# Mutations in a nanobody designed against a Nevskia YceD family protein

The target was a YceD family protein from Nevskia, possibly a single domain of it, and the binder was a 124-residue nanobody (VHH).

Target sequence: MNEPVKKTAQRILPLHAKVSSALTREASYAGSLPVSRLERLKQALADLHDTPQTDLQIELQLRRDKTRAPKLEGRVRGELTMTCQRCLKPFQFVLDAAIDLRLVFNEEEENRVLKDAEPYLVEDDQLPFHVIVEEEVLLALPFSARCERDDCTPL

Starting nanobody sequence: QVQLQESGGGLVQAGGSLRLSCAASGRTRLIKVTGWFRQAPGKEREFVAAVTMSDGTTYYADSVKGRFTISRDNAKNTVFLQMNSLKPEDTAVYYCAGHDSILGITDPSRYSYWGKGTQVTVSS

Backbone model:
């Protein structure tokens, strides 16, 4: 028996999670995150007044790996309107980035982990998901954005 | 998630030189551009120089072109500002800053990471 799809298919990603609680439950989170709330990302995308950005779609999970190391894992998906740095025309950049962070709780631990993992320094037992997602998106952006159109030429 | 620490400031006579260093630690991959800004008392923070971390492209304010050189050592996560032919008007607190984008390099409000600053004083 197929149930009709409910209008709640699009959820808003929670802003925060308590690390200790979420790790115990191995909690999963899914939802959308509007680019309008991400100031650093907006600045990186060049302010195109007439080009609204679509929401990012986020999946996250806290868990421990086989060595009991705490992890934040997941994926960020979306399309971002960017300005091509060669032809200066807008284009859609397809974002599909993995999140794979080793949670650390002090700088000494952070330094030890750096050789083997991507650390995230947890403060006050909190994970601010919107900050974390924004940082992962910023890392996934191309250094110099360029469209893939065949007619891309310098202006 | 990124910490920046400046060093190398001090007192120098006009015409002299100083070399500032900016050491980065933490999630340094977040930094796409490292910049130097300066602030004299009663003035707004102003752009001095910047370098892109991927390819080493450099940018300079007109007031320092030909006198200052920005460079990087990615193996040590360190950016340097060599300041030559210093003038009394160069007296300021110098700040190292990190930016997540190659856009808006001269705008201090766009930089996400800041050091505490180092004083440079150039006497006549």
């Amino acid at each position: 028996m197929n149930e009709p799809v409910k209008k709640t298919a699009q959820r808003i990603l929670p802003l925060h999670a308590k690390v200790s609680s979420a790790l115990t439950r191995e909690a999963s989170y899914a939802g959308s995150l509007p680019v309008s709330r991400l100031e650093r990302l907006k600045q990186a995308l060049a302010d195109l007044h007439d080009t609204p950005q679509t929401d990012l779609q986020i999946e996250l999970q806290l868990r421990r790996d086989k060595t009991r190391a705490p992890k934040l894992e997941g994926r960020v998906r979306g399309e971002l309107t960017m300005t091509c740095q060669r032809c200066l025309k807008p284009f859609q950049f397809v974002l599909d980035a993995a999140i794979d962070l080793r949670l650390v709780f002090n700088e000494e631990e952070e330094n030890r982990v750096l050789k083997d993992a991507e650390p995230y320094l947890v403060e006050d037992d909190q994970l601010p998901f919107h900050v974390i997602v924004e940082e992962e998106v910023l890392l996934a952006l191309p250094f110099s954005a360029r469209c893939e159109r065949d007619d891309c030429t310098p202006l | 998630q990124v910490q920046l620490q400046e060093s190398g400031g001090g007192l120098v006579q006009a015409g002299g030189s100083l070399r500032l260093s900016c050491a980065a630690s933490g999630r340094t991959r977040l930094i796409k551009v490292t910049g130097w800004f300066r602030q004299a008392p009663g003035k707004e923070r102003e752009f001095v120089a910047a370098v892109t971390m991927s390819d080493g492209t450099t940018y300079y304010a007109d007031s320092v072109k030909g006198r200052f050189t920005i460079s990087r050592d990615n193996a040590k996560n360190t950016v340097f500002l060599q300041m030559n032919s210093l003038k009394p008007e160069d007296t300021a607190v110098y700040y190292c800053a990190g930016h997540d984008s190659i856009l808006g390099i001269t705008d201090p409000s766009r930089y996400s990471y800041w050091g505490k600053g180092t004083q440079v004083t150039v006497s006549s």

Both chains were numbered sequentially, without an antibody numbering scheme. The site on the target included helical residues (Arg40, Gln43, Ala44, Glu135, Glu136, Leu138 and Leu139), strand residues (Tyr120 and Leu121) and loop residues (Ala46, Glu118 and Phe143).

Nothing was measured in the laboratory: all structures were predicted, and each effect was judged from the computed interface. Each design was built on and compared with the parent sequence, meaning the best one up to that point. All mutations were in the nanobody.

## Ser54 to Met

Ser54, in CDR2, packed against the target's Phe143. Its replacement with Met was favored by the calculation, and this design became the parent sequence. Met54 met the same ring. Its longer side chain may have fitted there better, although the unchanged contact did not establish a cause.

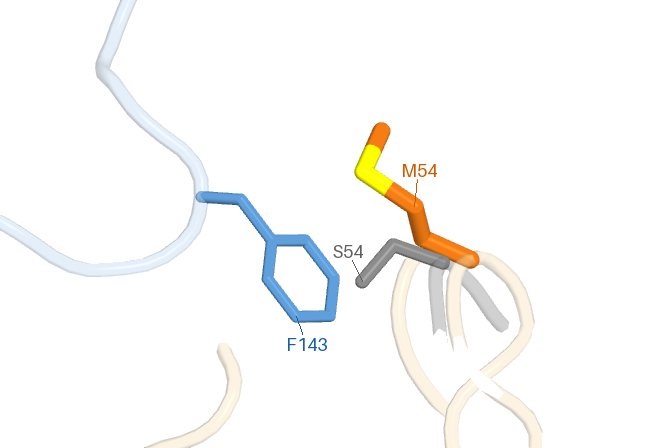
Ser54 to Met is shown beside Phe143, with the old side chain in gray, the new one in orange and the target in blue. Only one of the repeated predictions is pictured each time, with dashes for its possible hydrogen bonds; the description keeps to bonds found in a majority of the models.

## Asp100 to Asn and Leu103 to Lys

In CDR3, Asp100 formed a salt bridge with the target's Arg40 and lay against Leu138, while Leu103 grazed Ala44 and Gln85. The pair was predicted to be severely damaging, and no reliable binding arrangement emerged. Asn resembles Asp in shape but has no charge, so loss of the salt bridge was a plausible cause, though Lys103 could also have contributed.

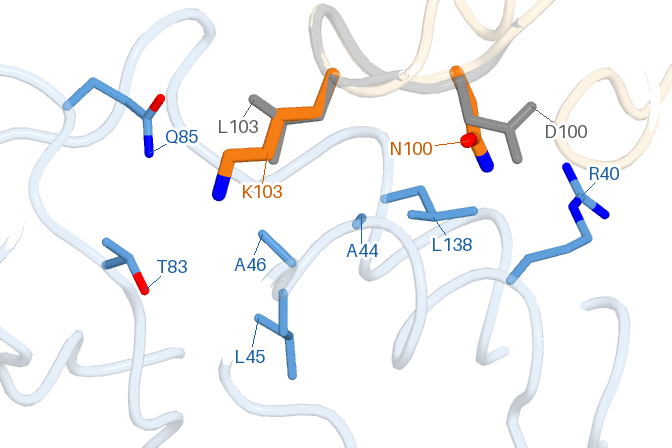
Asp100 to Asn and Leu103 to Lys are overlaid on the parent pose near target Arg40, Ala44, Gln85 and Leu138.

## Met54 to Asn and Ser109 to Arg

Met54 rested on the target's Phe143, whereas Ser109 in CDR3 had no consistent partner. This combination was predicted to be advantageous and was carried forward. Asn54 still packed on Phe143, and Arg109 brushed Gln43. Position 54 apparently did not require a hydrophobic side chain, but the gain could not be assigned to either mutation.

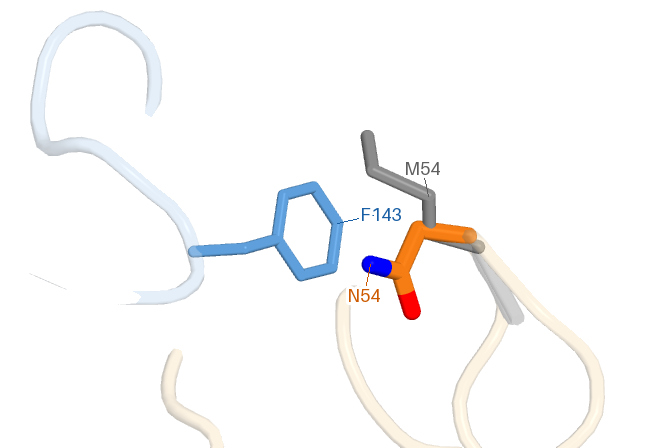
Met54 to Asn is shown with target Phe143.

## Arg29 to Lys and Ile102 to Gly

Arg29 in CDR1 formed a salt bridge with the target's Glu118 and packed on Leu139, and Ile102 in CDR3 lay against Phe143. The calculation disfavored the design. Lys29 kept the salt bridge but not the Leu139 contact, and Gly102 scarcely reached Phe143. That ring gained a contact with the nanobody's Val33 and lost one with Asn54. With the charge preserved, reduced packing at either mutated position was the likely cost.

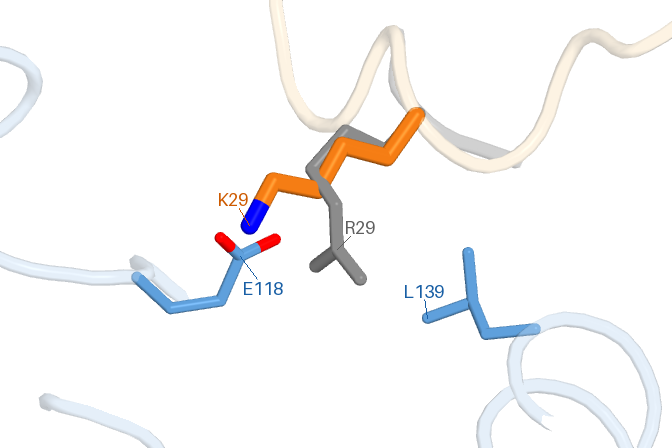
Arg29 to Lys is shown with target Glu118 and Leu139.

## Thr106 to Pro

Thr106 in CDR3 made no persistent contact with the target. Pro was predicted to be tolerated, with essentially no change, and the parent sequence was retained. Pro106 also stayed clear of the target, suggesting that the loop could accept a more rigid backbone here.

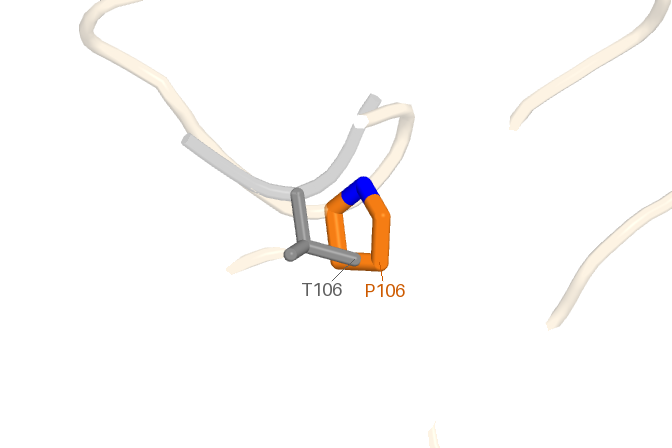
Thr106 to Pro is shown, with no target residue near enough to be drawn.

## Arg27 to Glu and Arg109 to Lys

Arg27 in CDR1 packed on the target's Glu118 and formed salt bridges with Glu118, Glu135 and Glu136. Arg109 only skimmed Gln43. The design was strongly disfavored by the calculation, which could not place the nanobody with confidence. Putting a negative charge among three glutamates probably turned attraction into repulsion, a more likely cause than the conservative change at position 109.

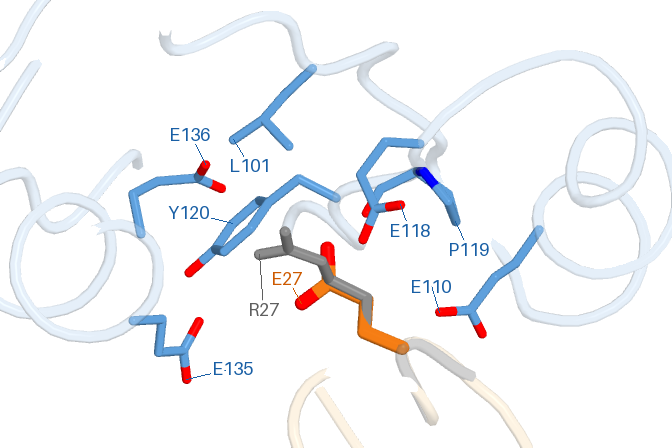
Arg27 to Glu is overlaid on the parent pose near target Glu118, Glu135 and Glu136.

## Asp100 to Ala and Leu103 to Phe

Asp100 engaged the target's Arg40 and Leu138, and in this comparison Leu103 lay against Asp47. The two mutations were predicted to be highly damaging. Phe103 kept the Asp47 contact, but Ala100 made no salt bridge and only grazed Leu138. Hydrogen bonds to the target backbone also disappeared, from Lys32 to Leu138 and from Arg110 to Gln43. Removing the acid may have loosened the wider interface, although Phe103 was not tested alone.

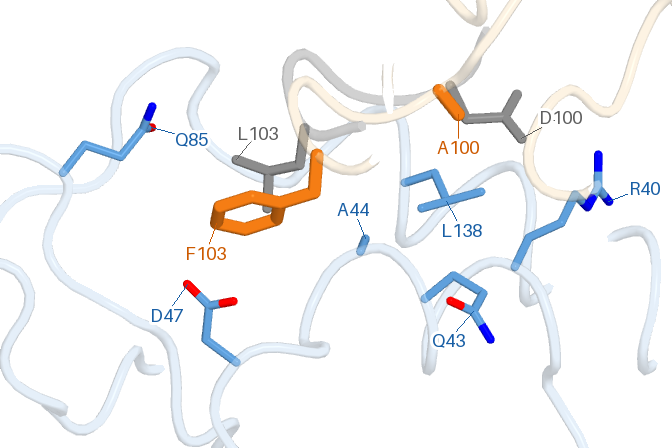
Asp100 to Ala and Leu103 to Phe are shown with target Arg40, Asp47 and Leu138.

## Gly104 to Asn and Tyr113 to Ser

Both positions were in CDR3. Gly104 had no stable contact, while Tyr113 packed on the target's Arg40 and hydrogen-bonded to it. The calculation favored the pair, which gave the new parent sequence.

Asn104 lightly touched Ala46, and Ser113 made no lasting contact. The nanobody's framework residue Gln1 gained packing on Glu135, while Lys32 and Arg110 lost hydrogen bonds to the target backbone at Leu141 and Gln43, respectively. These contacts did not readily explain the improvement, but the tyrosine appeared dispensable in this setting.

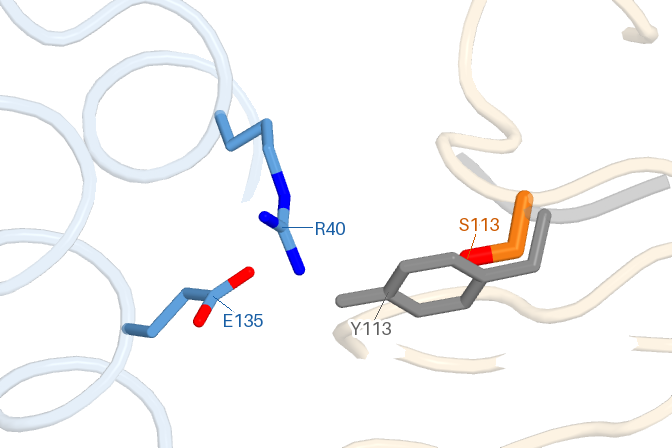
Tyr113 to Ser is shown with target Arg40 and Glu135.

## Gly26 to Asn and Arg110 to Pro

Gly26 in CDR1 lay at the edge of contact with the target's Glu110, and the nanobody's Arg110, in CDR3, packed on Gln43. A large penalty was predicted, and the position of the nanobody became uncertain. Pro would have shortened the side chain facing Gln43 and constrained CDR3, while losing Gly26 might have altered the backbone beside Arg27.

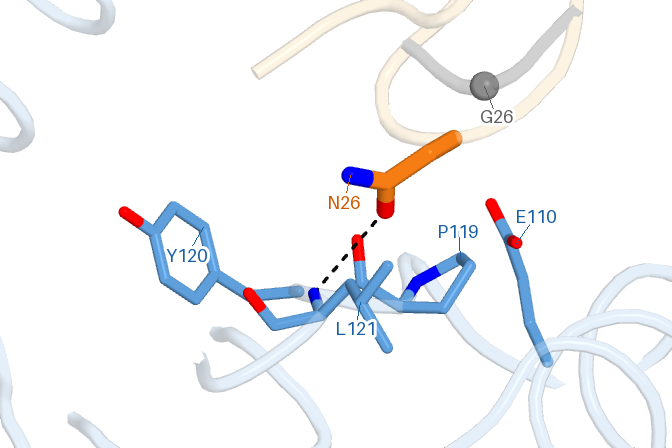
Gly26 to Asn is shown with target Glu110, Pro119, Tyr120 and Leu121.

## Arg27 to Tyr and Arg29 to Trp

Both arginines formed salt bridges with the target's Glu118. Arg27 also reached Glu135 and Glu136, and Arg29 rested on Leu139. The aromatic pair was heavily disfavored, yielding no dependable model of the complex. Bulky neutral rings probably could not replace two positive charges on this acidic surface.

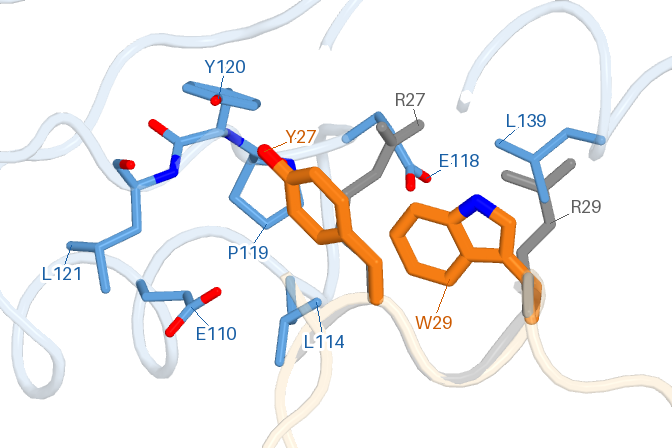
Arg27 to Tyr and Arg29 to Trp are overlaid on the parent pose near target Glu118, Tyr120 and Leu139.

## Arg27 to Tyr and Arg110 to Tyr

Arg27 bridged the target's three glutamates, and Arg110 lay against Gln43. These substitutions were predicted to be very damaging, and no well-defined pose was found. Arg29 was present this time, suggesting that it could not compensate for the loss of Arg27, although Tyr110 may have added to the penalty.

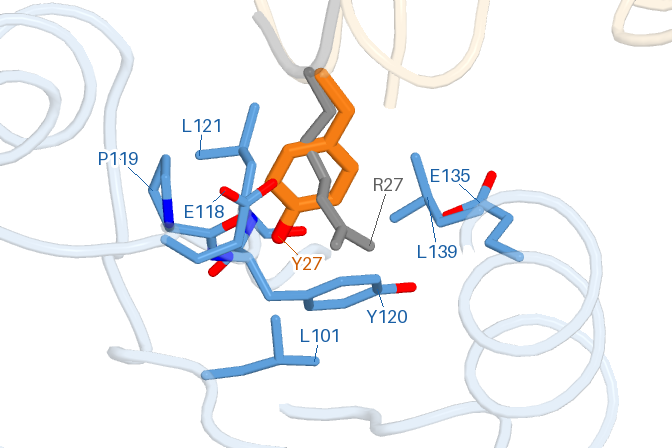
Arg27 to Tyr is overlaid on the parent pose near target Glu118, Glu135 and Leu139.

## Arg29 to Asn and Asp100 to Pro

Arg29 contacted the target's Glu118 and Leu139, while Asp100 contacted Arg40 and Leu138. The calculation strongly disfavored this design and left its binding geometry unresolved. Each mutation removed one partner of a salt bridge, which probably weakened the predicted hold of both CDR1 and CDR3.

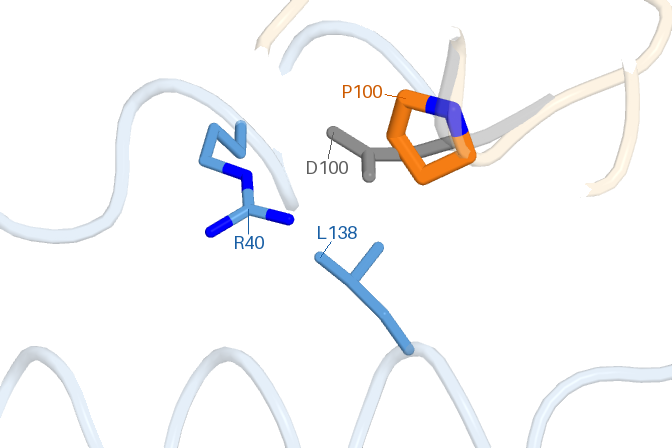
Asp100 to Pro is overlaid on the parent pose with target Arg40 and Leu138.

## Ser101 to Asp and Ser112 to Leu

These CDR3 serines packed on the target's Ala44 and Arg40, respectively. Replacing them was predicted to be severely damaging, with no trustworthy placement of the nanobody. Asp101 may have put an unpaired charge against the alanine, or Leu112 may have crowded Arg40.

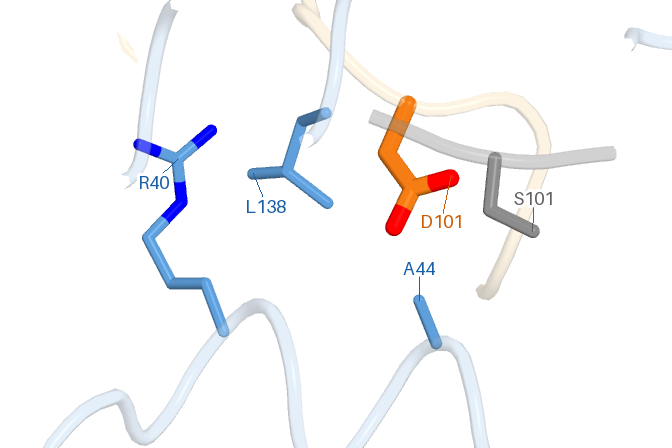
Ser101 to Asp is shown with target Arg40, Ala44 and Leu138.

## Ile102 to His and Leu103 to Ile

Ile102 packed on the target's Phe143 and Ser144, while Leu103 brushed Ala44, Ala46 and Gln85. The design was disfavored by a wide margin. His102 made only slight contact with Phe143, Ile103 grazed Asp47, and the nanobody's Lys32 no longer packed on Phe143. As with Gly102, poorer coverage of this ring was a likely cause, though neither substitution at position 102 was tested alone.

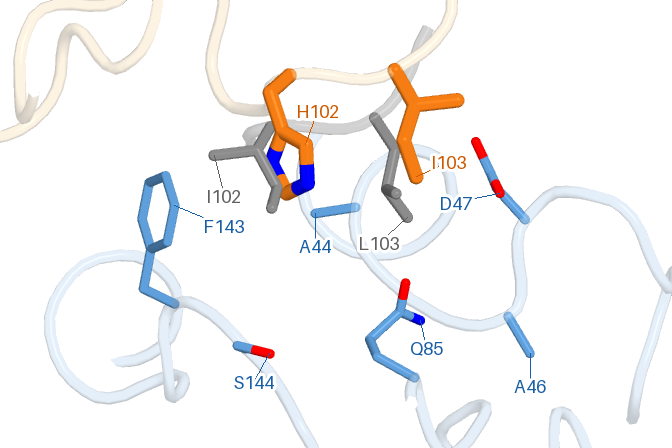
Ile102 to His and Leu103 to Ile are shown with target Ala44, Asp47, Phe143 and Ser144.

## Asn54 to Lys and Asp100 to Asn

Asn54 lay on the target's Phe143, and Asp100 paired with Arg40 beside Leu138. The calculation strongly disfavored the combination and produced no convincing pose. Asn100 had now fared poorly with two different accompanying mutations, pointing to the missing charge and leaving the effect of Lys54 unknown.

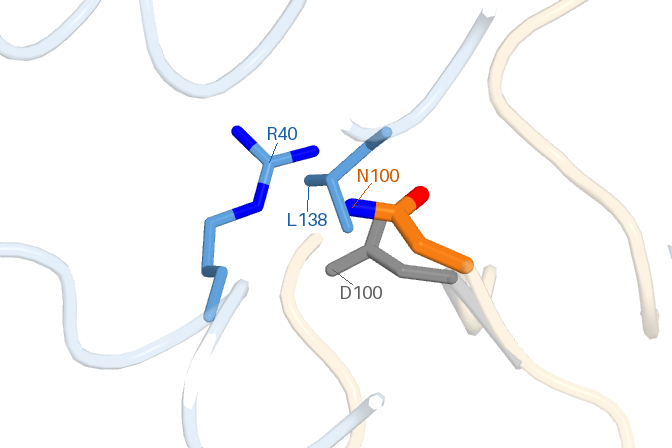
Asp100 to Asn is overlaid on the parent pose with target Arg40 and Leu138.

## Leu30 to Asn and Asp100 to Met

Leu30 in CDR1 packed on the target's Glu135 and Leu139, and Asp100 contacted Arg40 and Leu138. This pair was predicted to be highly damaging, and the complex could not be modelled reliably. Met could offer packing but no salt bridge, while the polar Asn30 was probably a poor partner for Leu139.

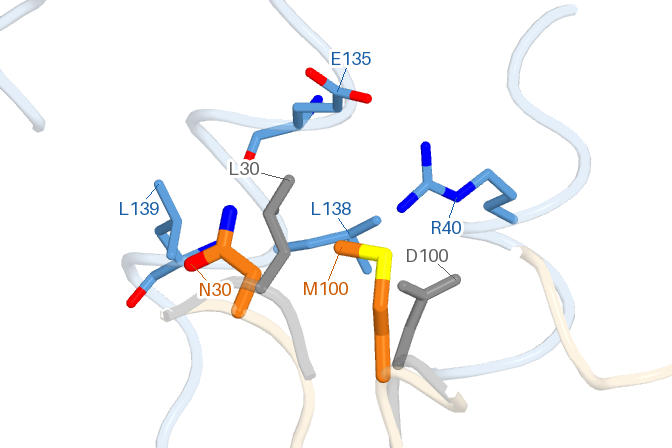
Leu30 to Asn and Asp100 to Met are overlaid on the parent pose with target Arg40, Glu135, Leu138 and Leu139.

## Asn54 to Tyr and Arg110 to Gln

Asn54 and Arg110 packed on the target's Phe143 and Gln43, respectively. Severe damage was predicted, and no confident arrangement remained. Tyr54 may have been too bulky beside Phe143. Alternatively, Arg110 may have mattered more than its modest contact implied, since all three designs that replaced it were strongly disfavored.

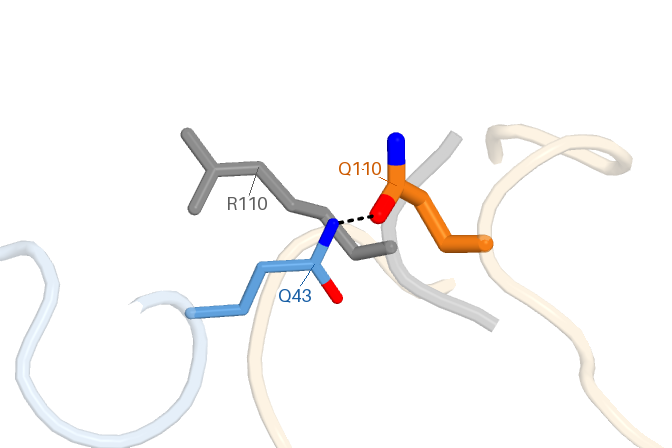
Arg110 to Gln is shown with target Gln43.

## The final design

The best design carried Ser54 to Asn (by way of Met), Gly104 to Asn, Ser109 to Arg and Tyr113 to Ser. The calculation favored it greatly over the starting sequence, although its predicted interface was only moderately confident.

Final nanobody sequence: QVQLQESGGGLVQAGGSLRLSCAASGRTRLIKVTGWFRQAPGKEREFVAAVTMNDGTTYYADSVKGRFTISRDNAKNTVFLQMNSLKPEDTAVYYCAGHDSILNITDPRRYSSWGKGTQVTVSS

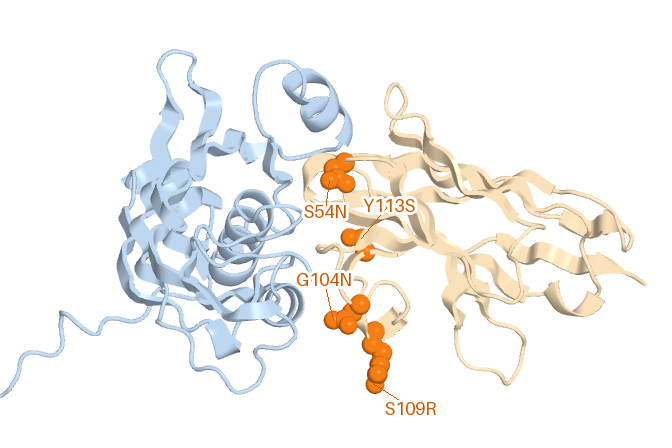
The final complex is shown with the target in pale blue, the nanobody in pale orange and side chains that differ from the start as orange spheres.

## What the predictions favored at this site

The predictions favored two charged anchors on the nanobody: Arg27, supported by Arg29, against the target's Glu118, Glu135 and Glu136, and Asp100 against Arg40. Every design that removed the charge at one of these positions was strongly disfavored. Each also carried a second mutation, so the evidence lay in the repeated pattern.

Around these anchors, the modelled interface relied on aliphatic side chains, with Leu30 on the target's Leu139 and Ile102 on Phe143. Lys32 and Asn54 also met that ring, and Gln1 and Lys32 hydrogen-bonded to the target backbone at Leu121 and Leu138. Small residues at nanobody positions 101 and 112 and the long side chain of Arg110 appeared to suit the helical surface around Arg40, Gln43 and Ala44.

The predictions argued against neutralizing or reversing the anchoring charges, uncovering Phe143, or enlarging the two serines together. They left more freedom at position 54, which accepted Met or Asn, and at positions 104, 106, 109 and 113, where the accepted residues made little or no contact with the target.